# Editing a minibinder against a bacterial antitoxin subunit

The target is a protein from *Alkalispirochaeta sphaeroplastigenens*, annotated as the antitoxin subunit of a toxin-antitoxin system.

Target sequence, possibly a single domain: MNATLKATLESALVENDGHSAIIQENRNLLLPLFPLTLDKLENLQKTDMAYVDQLLYRFLKMQDSLGTRLIPGLYSFLEADDNPRPFLDRLRRMEKLGVLTSEEDWQLFRELRNNLAHEYPDSKDQTVENLNQLFQEMPRFLDLYTVLKEQTRARLDQD

Starting minibinder, 67 residues: SEVDEAFNEIFKLMVKGNLKAYKKAMKIAEKLLEKLEKDGNGSYAEIDKVVTIKLLIKFLKREIKNQ

The predicted pose of the binder on its target:
Amino acid sequence: MNATLKATLESALVENDGHSAIIQENRNLLLPLFPLTLDKLENLQKTDMAYVDQLLYRFLKMQDSLGTRLIPGLYSFLEADDNPRPFLDRLRRMEKLGVLTSEEDWQLFRELRNNLAHEYPDSKDQTVENLNQLFQEMPRFLDLYTVLKEQTRARLDQD
Amino acid sequence: SEVDEAFNEIFKLMVKGNLKAYKKAMKIAEKLLEKLEKDGNGSYAEIDKVVTIKLLIKFLKREIKNQ
């Protein structure tokens, strides 16, 4: 494995381990509050709202880091032959190799982010629904990372 | 990259969570969004960043208003 690629993969793992740990901690603290209702959301204590916000920020940052650093880096290692493919085709190949749990799950997480970004400002019912879905799907998101991490670590150990 | 560095800085500032940091993050986010919409490469990763930055701007507006 090329030294620059190895450094990139190791750096991505360090970053995303950090995000994963904070997500897990915040989710555990928030378990009694979910699923939210509109009334609960409007009356959340400031500290609980801060945990919700941090969960979201870490999800967004982790999703970006996986999509721009870890996934492309691992794929580059696996397909050393520089054969260009669309990103979604690369994800499907990684799923078949067992290094990505599901390309469909990846697209679900993108859709969750997109729904939050495209909410109308006065659409609090939509915000509640989207936050509840994000909270529900977060373990699947962390599992996707865990598999990527394990497969990346296995390749790093092989040299 | 310059884009990745600016993107990462927005998150660092949001985690600090004070008004000064939020206002700085907002300026960086608005500038980065303008740059990507004007000069973006259309890649999957940059399209995703644009959506994420729009979401972050929405949150920053809320936090700054609540001061």
């Amino acid at each position: 494995m090329n030294a620059t690629l190895k450094a990139t993969l190791e750096s991505a793992l360090v970053e995303n381990d950090g995000h994963s740990a904070i997500i897990q901690e915040n989710r555990n603290l928030l378990l009694p509050l979910f699923p939210l209702t509109l009334d609960k959301l409007e009356n959340l204590q400031k500290t609980d709202m801060a945990y919700v916000d941090q969960l979201l920020y870490r999800f967004l940052k982790m999703q970006d880091s996986l999509g721009t650093r870890l996934i492309p880096g691992l794929y580059s290692f696996l397909e050393a032959d520089d054969n260009p493919r669309p990103f979604l085709d690369r994800l499907r190949r990684m799923e078949k190799l067992g290094v990505l749990t599901s390309e469909e799950d990846w697209q679900l997480f993108r859709e969750l982010r997109n729904n939050l970004a495209h909410e109308y400002p006065d659409s609090k019912d939509q915000t509640v629904e989207n936050l509840n879905q994000l909270f529900q799907e977060m373990p699947r998101f962390l599992d996707l990372y865990t598999v990527l991490k394990e497969q990346t670590r296995a390749r790093l150990d092989q040299d | 990259s310059e884009v990745d560095e600016a993107f990462n800085e927005i998150f660092k500032l949001m985690v600090k969570g004070n008004l000064k940091a939020y206002k700085k993050a907002m300026k960086i986010a608005e500038k980065l969004l303008e740059k990507l919409e004007k000069d973006g490469n259309g890649s999957y990763a940059e399209i995703d960043k644009v959506v994420t930055i729009k979401l972050l701007i929405k949150f920053l507006k809320r936090e700054i208003k609540n001061q």

The site is mostly helical. On the target, L56, Y57, L60, L116 and A117 form a largely nonpolar surface, with another patch at F87 and L88. The site also includes acidic D53 and D64 and basic R58, K61, R110 and R113. The binder meets it with helices 1 and 3.

All structures here are computer models, and every effect on binding is predicted from them rather than measured. Each candidate is built from, and compared with, the best design so far. Edits always refer to binder residues.

## Candidate 1: D48N/L55W

On binder helix 3, D48 forms salt bridges with target R110 and R113, while L55 rests against target L60, L116 and A117. How does D48N/L55W affect the predicted thermodynamic favourability of binding?

Result: It goes down sharply, and the starting design stays. The variant cannot be placed reliably on the target. Losing the negative charge, crowding the leucine's space with tryptophan, or both could be responsible.

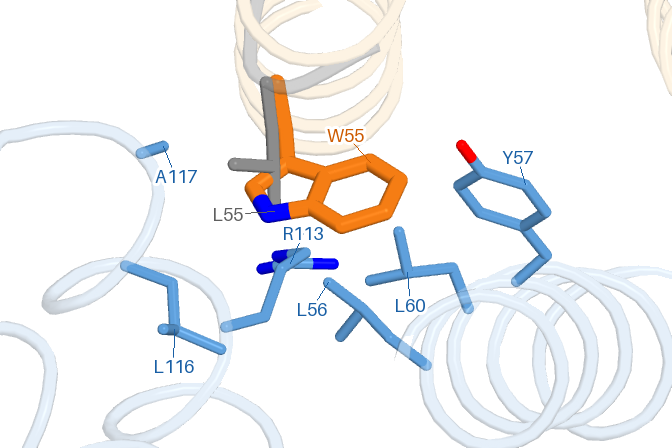
L55W laid onto the earlier pose near target L60, L116 and A117, with the old side chain gray, the new one orange and target residues blue. Each close-up shows one of several predicted models, with close polar atoms joined by dashes; the text goes by what most predictions agree on, which may be fewer bonds.

## Candidate 2: Y22E/E63R

Binder Y22, on helix 2, makes no lasting contact with the target. Binder E63, on helix 3, lies near target D53, another negative charge. What is the verdict on Y22E/E63R: tighter, looser or the same predicted binding?

Result: Tighter, and both edits are carried forward. Binder R63 forms a salt bridge with target D53, while binder E22 stays out of the interface. Relief of charge repulsion is a likely reason, though neither edit is tested alone.

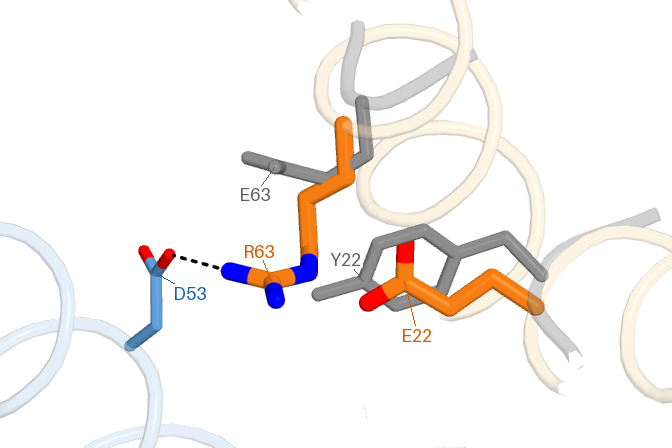
Y22E/E63R, shown with target D53.

## Candidate 3: D48T/L55E

Binder D48 still pairs with target R110 and R113, and binder L55 still lies against target L60, L116 and A117. Could D48T/L55E cost the binder some of its modelled grip?

Result: Yes, the predicted grip loosens greatly, and the edits are dropped. No dependable binding geometry emerges. Threonine cannot form the salt bridges, and glutamate would bring a charge onto a nonpolar surface, so either edit may be costly.

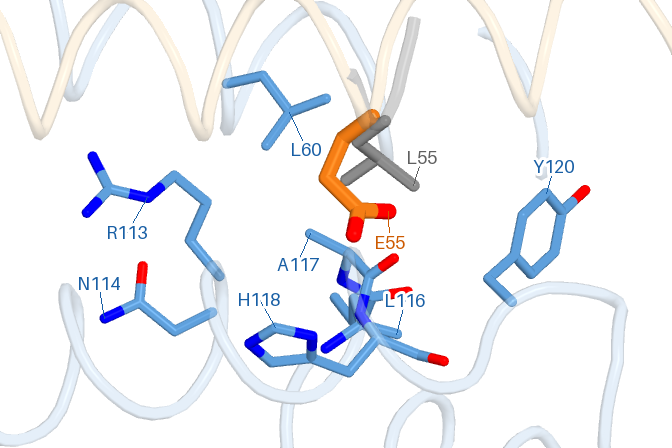
L55E laid onto the earlier pose, with target L60, R113, L116 and A117.

## Candidate 4: F59L/R63A

On binder helix 3, F59 touches target L56 and Y120, and binder R63 pairs with target D53. Does the F59L/R63A variant lose predicted affinity?

Result: No, it is predicted to gain affinity, and both edits are kept. Binder L59 retains the phenylalanine's partners, while A63 makes no consistent contact. Binder R62 now reaches target M49, and binder N66 reaches target K46.

Leucine may fit better, although the edits are not separated. The gain despite a lost salt bridge suggests that avoiding a negative charge at binder position 63 matters more than supplying a positive one.

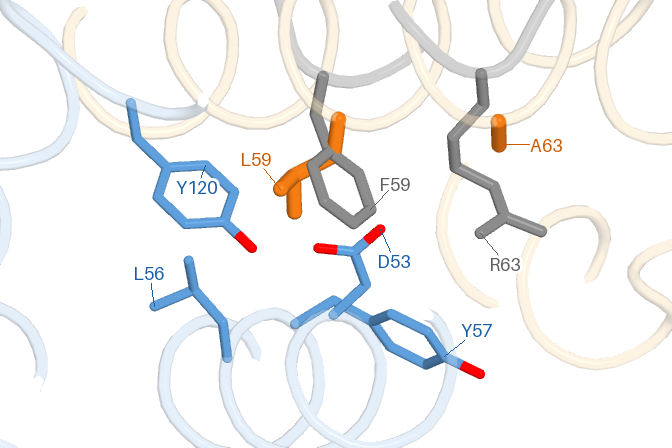
F59L/R63A beside target D53, L56, Y57 and Y120.

## Candidate 5: V15D

Binder V15, on helix 1, only grazes target Y57 and R58. Is the modelled interaction likely to be reinforced by V15D?

Result: Yes, it is predicted to be reinforced, and V15D is carried forward. The aspartate hydrogen-bonds to target Y57 and forms salt bridges with target R58 and K61. Other contacts shift, and binder N8 loses its hydrogen bond to target K61. Placing an acid beside this basic patch probably outweighs such losses.

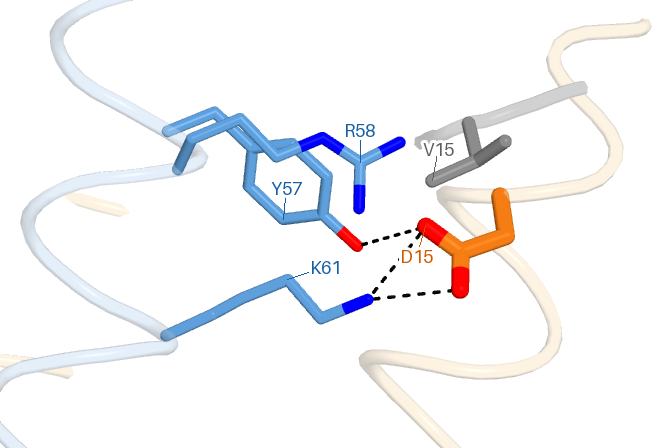
V15D with target Y57, R58 and K61.

## Candidate 6: L59K

Binder L59 sits against target D53, L56 and Y57. Does L59K raise, lower or preserve predicted binding?

Result: It lowers predicted binding greatly, so leucine stays. The variant has no trustworthy pose from which to read contacts. Although target D53 could offer a charge partner, lysine probably pays too much for shedding water beside target L56 and Y57.

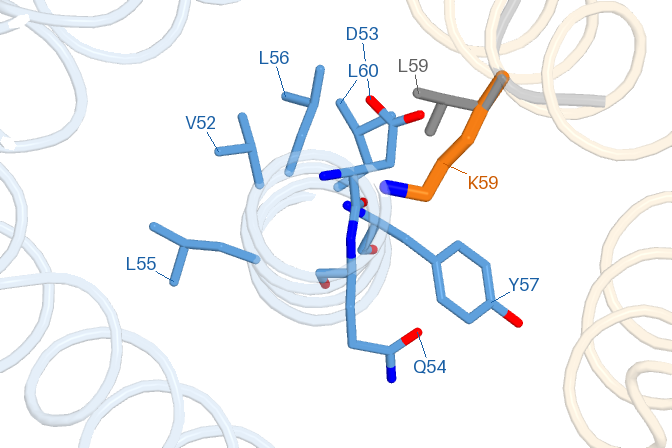
L59K laid onto the earlier pose, near target D53, L56 and Y57.

## Candidate 7: D15K

Binder D15 hydrogen-bonds to target Y57 and pairs with target R58 and K61. How does D15K affect the computed favourability of binding?

Result: It goes down, and aspartate is retained. Lysine gives up those interactions and puts a positive charge near target R58. Together with V15D, this suggests that negative charge is what suits binder position 15.

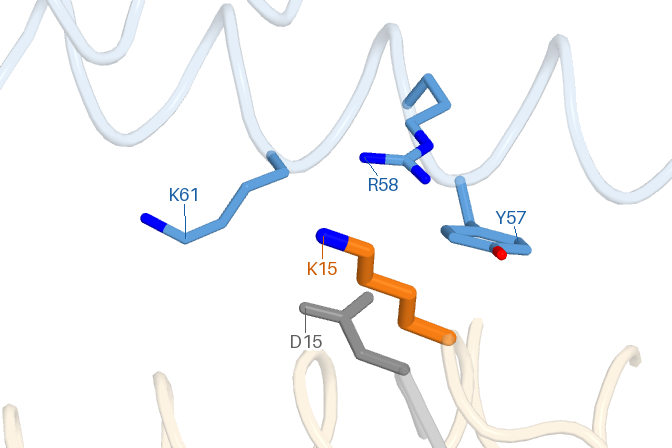
D15K with target Y57, R58 and K61.

## Candidate 8: M14F/L55K

Binder M14, on helix 1, leans on target Y57. Binder L55 nestles among target L56, L60, L116 and A117. Is predicted binding tighter, looser or the same with M14F/L55K?

Result: Much looser, and neither edit is kept. Binder F14 still touches target Y57. Binder K55 contacts target L60, L116 and A117 and hydrogen-bonds to the backbone of target L116. That bond probably cannot repay the cost of burying a charge, though the bulkier F14 may also contribute.

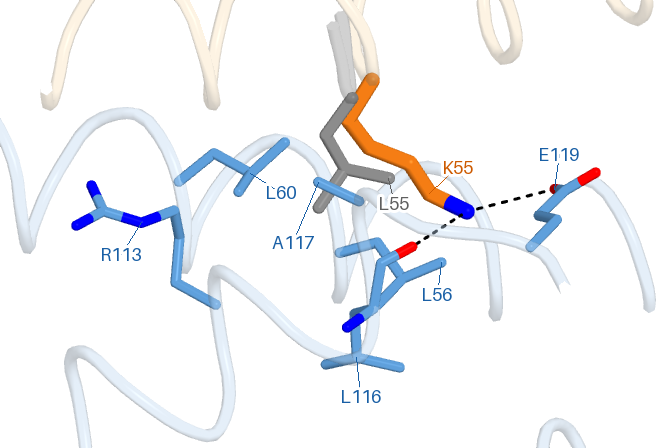
L55K among target L56, L60, L116 and A117.

## Candidate 9: L55M/K58F

Binder L55 covers the target's nonpolar surface. A helical turn away, binder K58 hydrogen-bonds to the backbone of target L116 and A117. Could L55M/K58F cost the binder some of its predicted grip?

Result: No, the modelled grip stays about as before, and the best design so far is unchanged. Binder M55 keeps the leucine's partners, while F58 makes no steady contact. Methionine seems an adequate nonpolar substitute and the lysine's hydrogen bonds seem dispensable, unless opposing effects cancel.

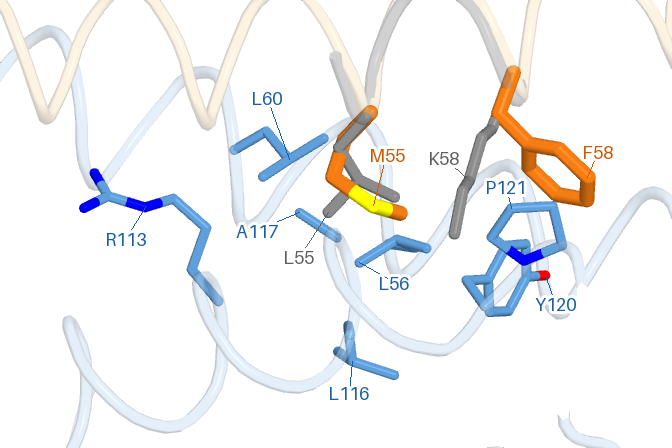
L55M/K58F with target L56, L60, L116, A117 and Y120.

## Candidate 10: F11Q/V51T

On binder helix 1, F11 lies against target Y57 and K61, and its backbone hydrogen-bonds to that tyrosine. On helix 3, binder V51 touches target R113, N114 and H118. Does the F11Q/V51T variant lose predicted affinity?

Result: Yes, a great deal of predicted affinity is lost, and the edits are discarded. Binder Q11 keeps the backbone bond and the contact with target K61, but stops packing against target Y57. Binder T51 touches only target N114. Both edits make a nonpolar side chain polar, so poorer packing is a plausible cause, with each edit's share unknown.

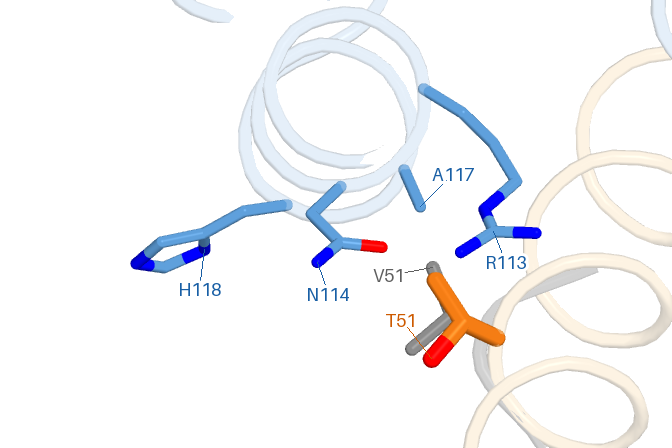
V51T beside target R113, N114, A117 and H118.

## Candidate 11: K49Y/K54N

On binder helix 3, K49 forms a salt bridge with target D64 and a hydrogen bond with target T68. Binder K54 merely brushes target H118. Is K49Y/K54N likely to reinforce the modelled interaction?

Result: No, it is predicted to undermine it, so both lysines remain. Binder Y49 hardly reaches target D64 and T68, and binder N54 has no stable partner. The lost polar interactions at position 49 are the likelier cause, though that edit is not isolated.

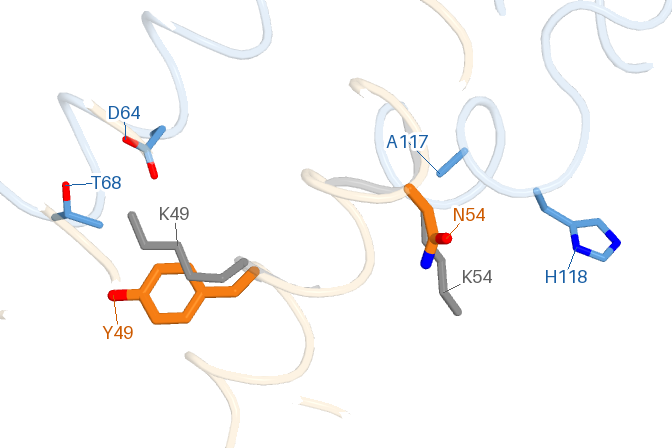
K49Y/K54N with target D64, T68, A117 and H118.

## Candidate 12: Y44E/L59A

Binder Y44, on helix 3, rests against target F87, L88 and R110 and hydrogen-bonds to target W106, Q107 and R110. Binder L59 contacts target D53, L56 and Y57. Does Y44E/L59A raise, lower or preserve computed binding?

Result: It lowers computed binding substantially, and neither edit is adopted. Binder E44 only skims target F87 and R110, while binder A59 reaches just target D53. Nonpolar packing shrinks at both positions, and either loss could explain the drop.

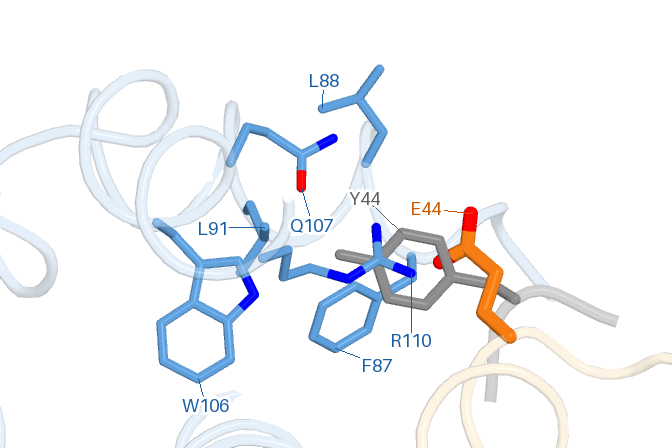
Y44E near target F87, L88, W106, Q107 and R110.

## Candidate 13: M14L

Binder M14 lies against the ring of target Y57. How does M14L affect the predicted favourability of binding?

Result: It is essentially unaffected, and methionine stays. Leucine also touches target Y57, suggesting that either nonpolar side chain serves. Binder D15 loses its bonds to target Y57 and K61, but binder F7, N8 and F11 gain contacts that may compensate.

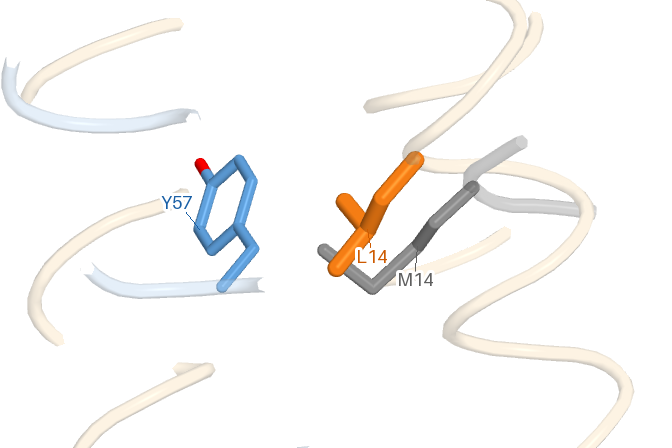
M14L next to target Y57.

## Candidate 14: R62K

Near the end of binder helix 3, R62 touches target M49 and forms a salt bridge with target D53. What is the verdict on R62K: tighter, looser or the same predicted binding?

Result: About the same, and arginine remains. Lysine loses the contact with target M49 but lies against target D53 and keeps the salt bridge. The shared positive charge probably makes the two interchangeable here.

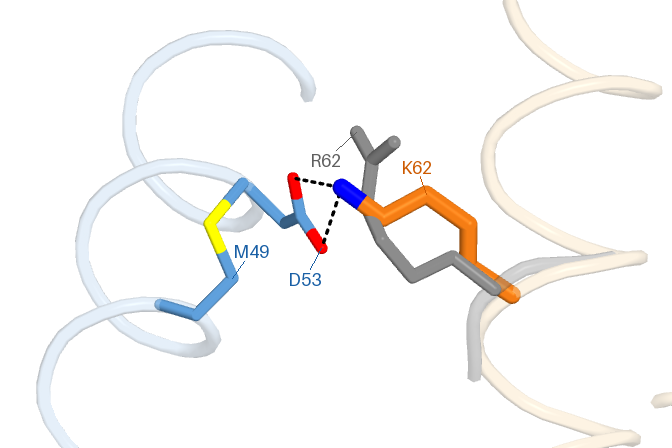
R62K with target M49 and D53.

## Candidate 15: Y44F

Binder Y44 combines packing against target F87, L88 and R110 with hydrogen bonds to target W106, Q107 and R110. Could Y44F, which removes the hydroxyl group, cost some modelled grip?

Result: No, the predicted grip holds roughly steady, and tyrosine stays. Binder F44 keeps only the contact with target F87. The hydrogen bonds apparently add little net benefit, perhaps because water can satisfy the same groups.

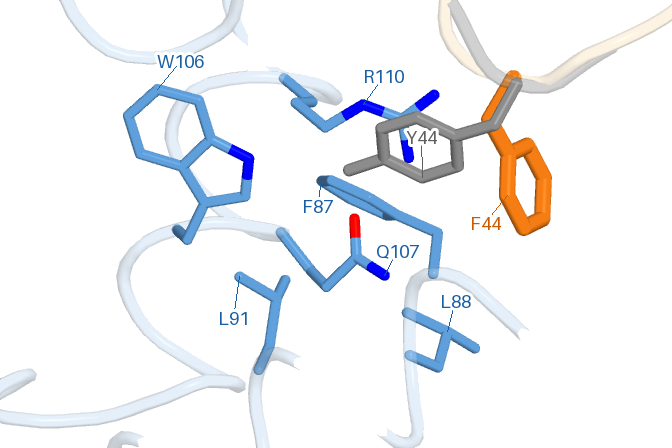
Y44F near target F87, L88, W106, Q107 and R110.

## Candidate 16: D48K

Binder D48 forms salt bridges with target R110 and R113 and also packs against the latter. Does the D48K variant lose predicted affinity?

Result: Yes, the predicted loss is large, and aspartate is kept. The binder adopts a different pose, with its K48 against target A50. Repulsion from the target's arginines probably disfavours the original arrangement. Loss of the acid may likewise contribute to the drops in candidates 1 and 3.

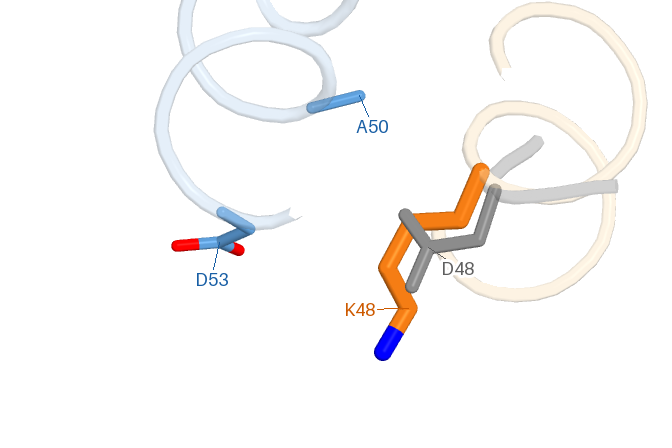
D48K with the old binder laid onto the new pose, near target A50 and D53.

## What this target wants from a binder

The best design overall is candidate 5, which carries V15D/Y22E/F59L/E63A relative to the start. It is predicted to bind far better than the starting design, and its interface is modelled with confidence.

Final sequence: SEVDEAFNEIFKLMDKGNLKAEKKAMKIAEKLLEKLEKDGNGSYAEIDKVVTIKLLIKLLKRAIKNQ

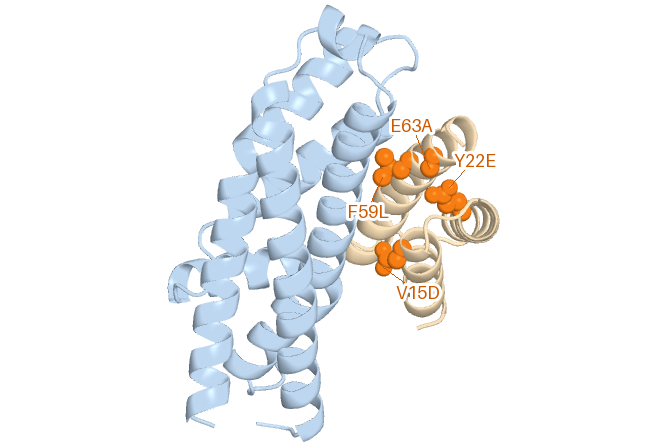
The final complex, with the target pale blue, the binder pale orange and side chains that differ from the start as orange spheres.

The predictions favour medium-sized nonpolar side chains at binder positions 55 and 59, facing the surface around target L56 and L60. Leucine suits both, and methionine appears acceptable at 55. Paired edits also support keeping binder F11 and V51. Binder position 14 accepts methionine or leucine, and position 44 tyrosine or phenylalanine.

Around this core, the predictions favour complementary charges: binder D15 facing target R58 and K61, and binder D48 facing target R110 and R113. Binder K49 probably helps opposite target D64, and either arginine or lysine serves at binder position 62, opposite target D53.

They argue against lysine at binder positions 15, 48 and 59. With less certainty, because those edits come in pairs, they also disfavour charge or tryptophan at 55, neutral replacements at 48, polar side chains at 11 and 51, alanine at 59, and glutamate at 44 or 63.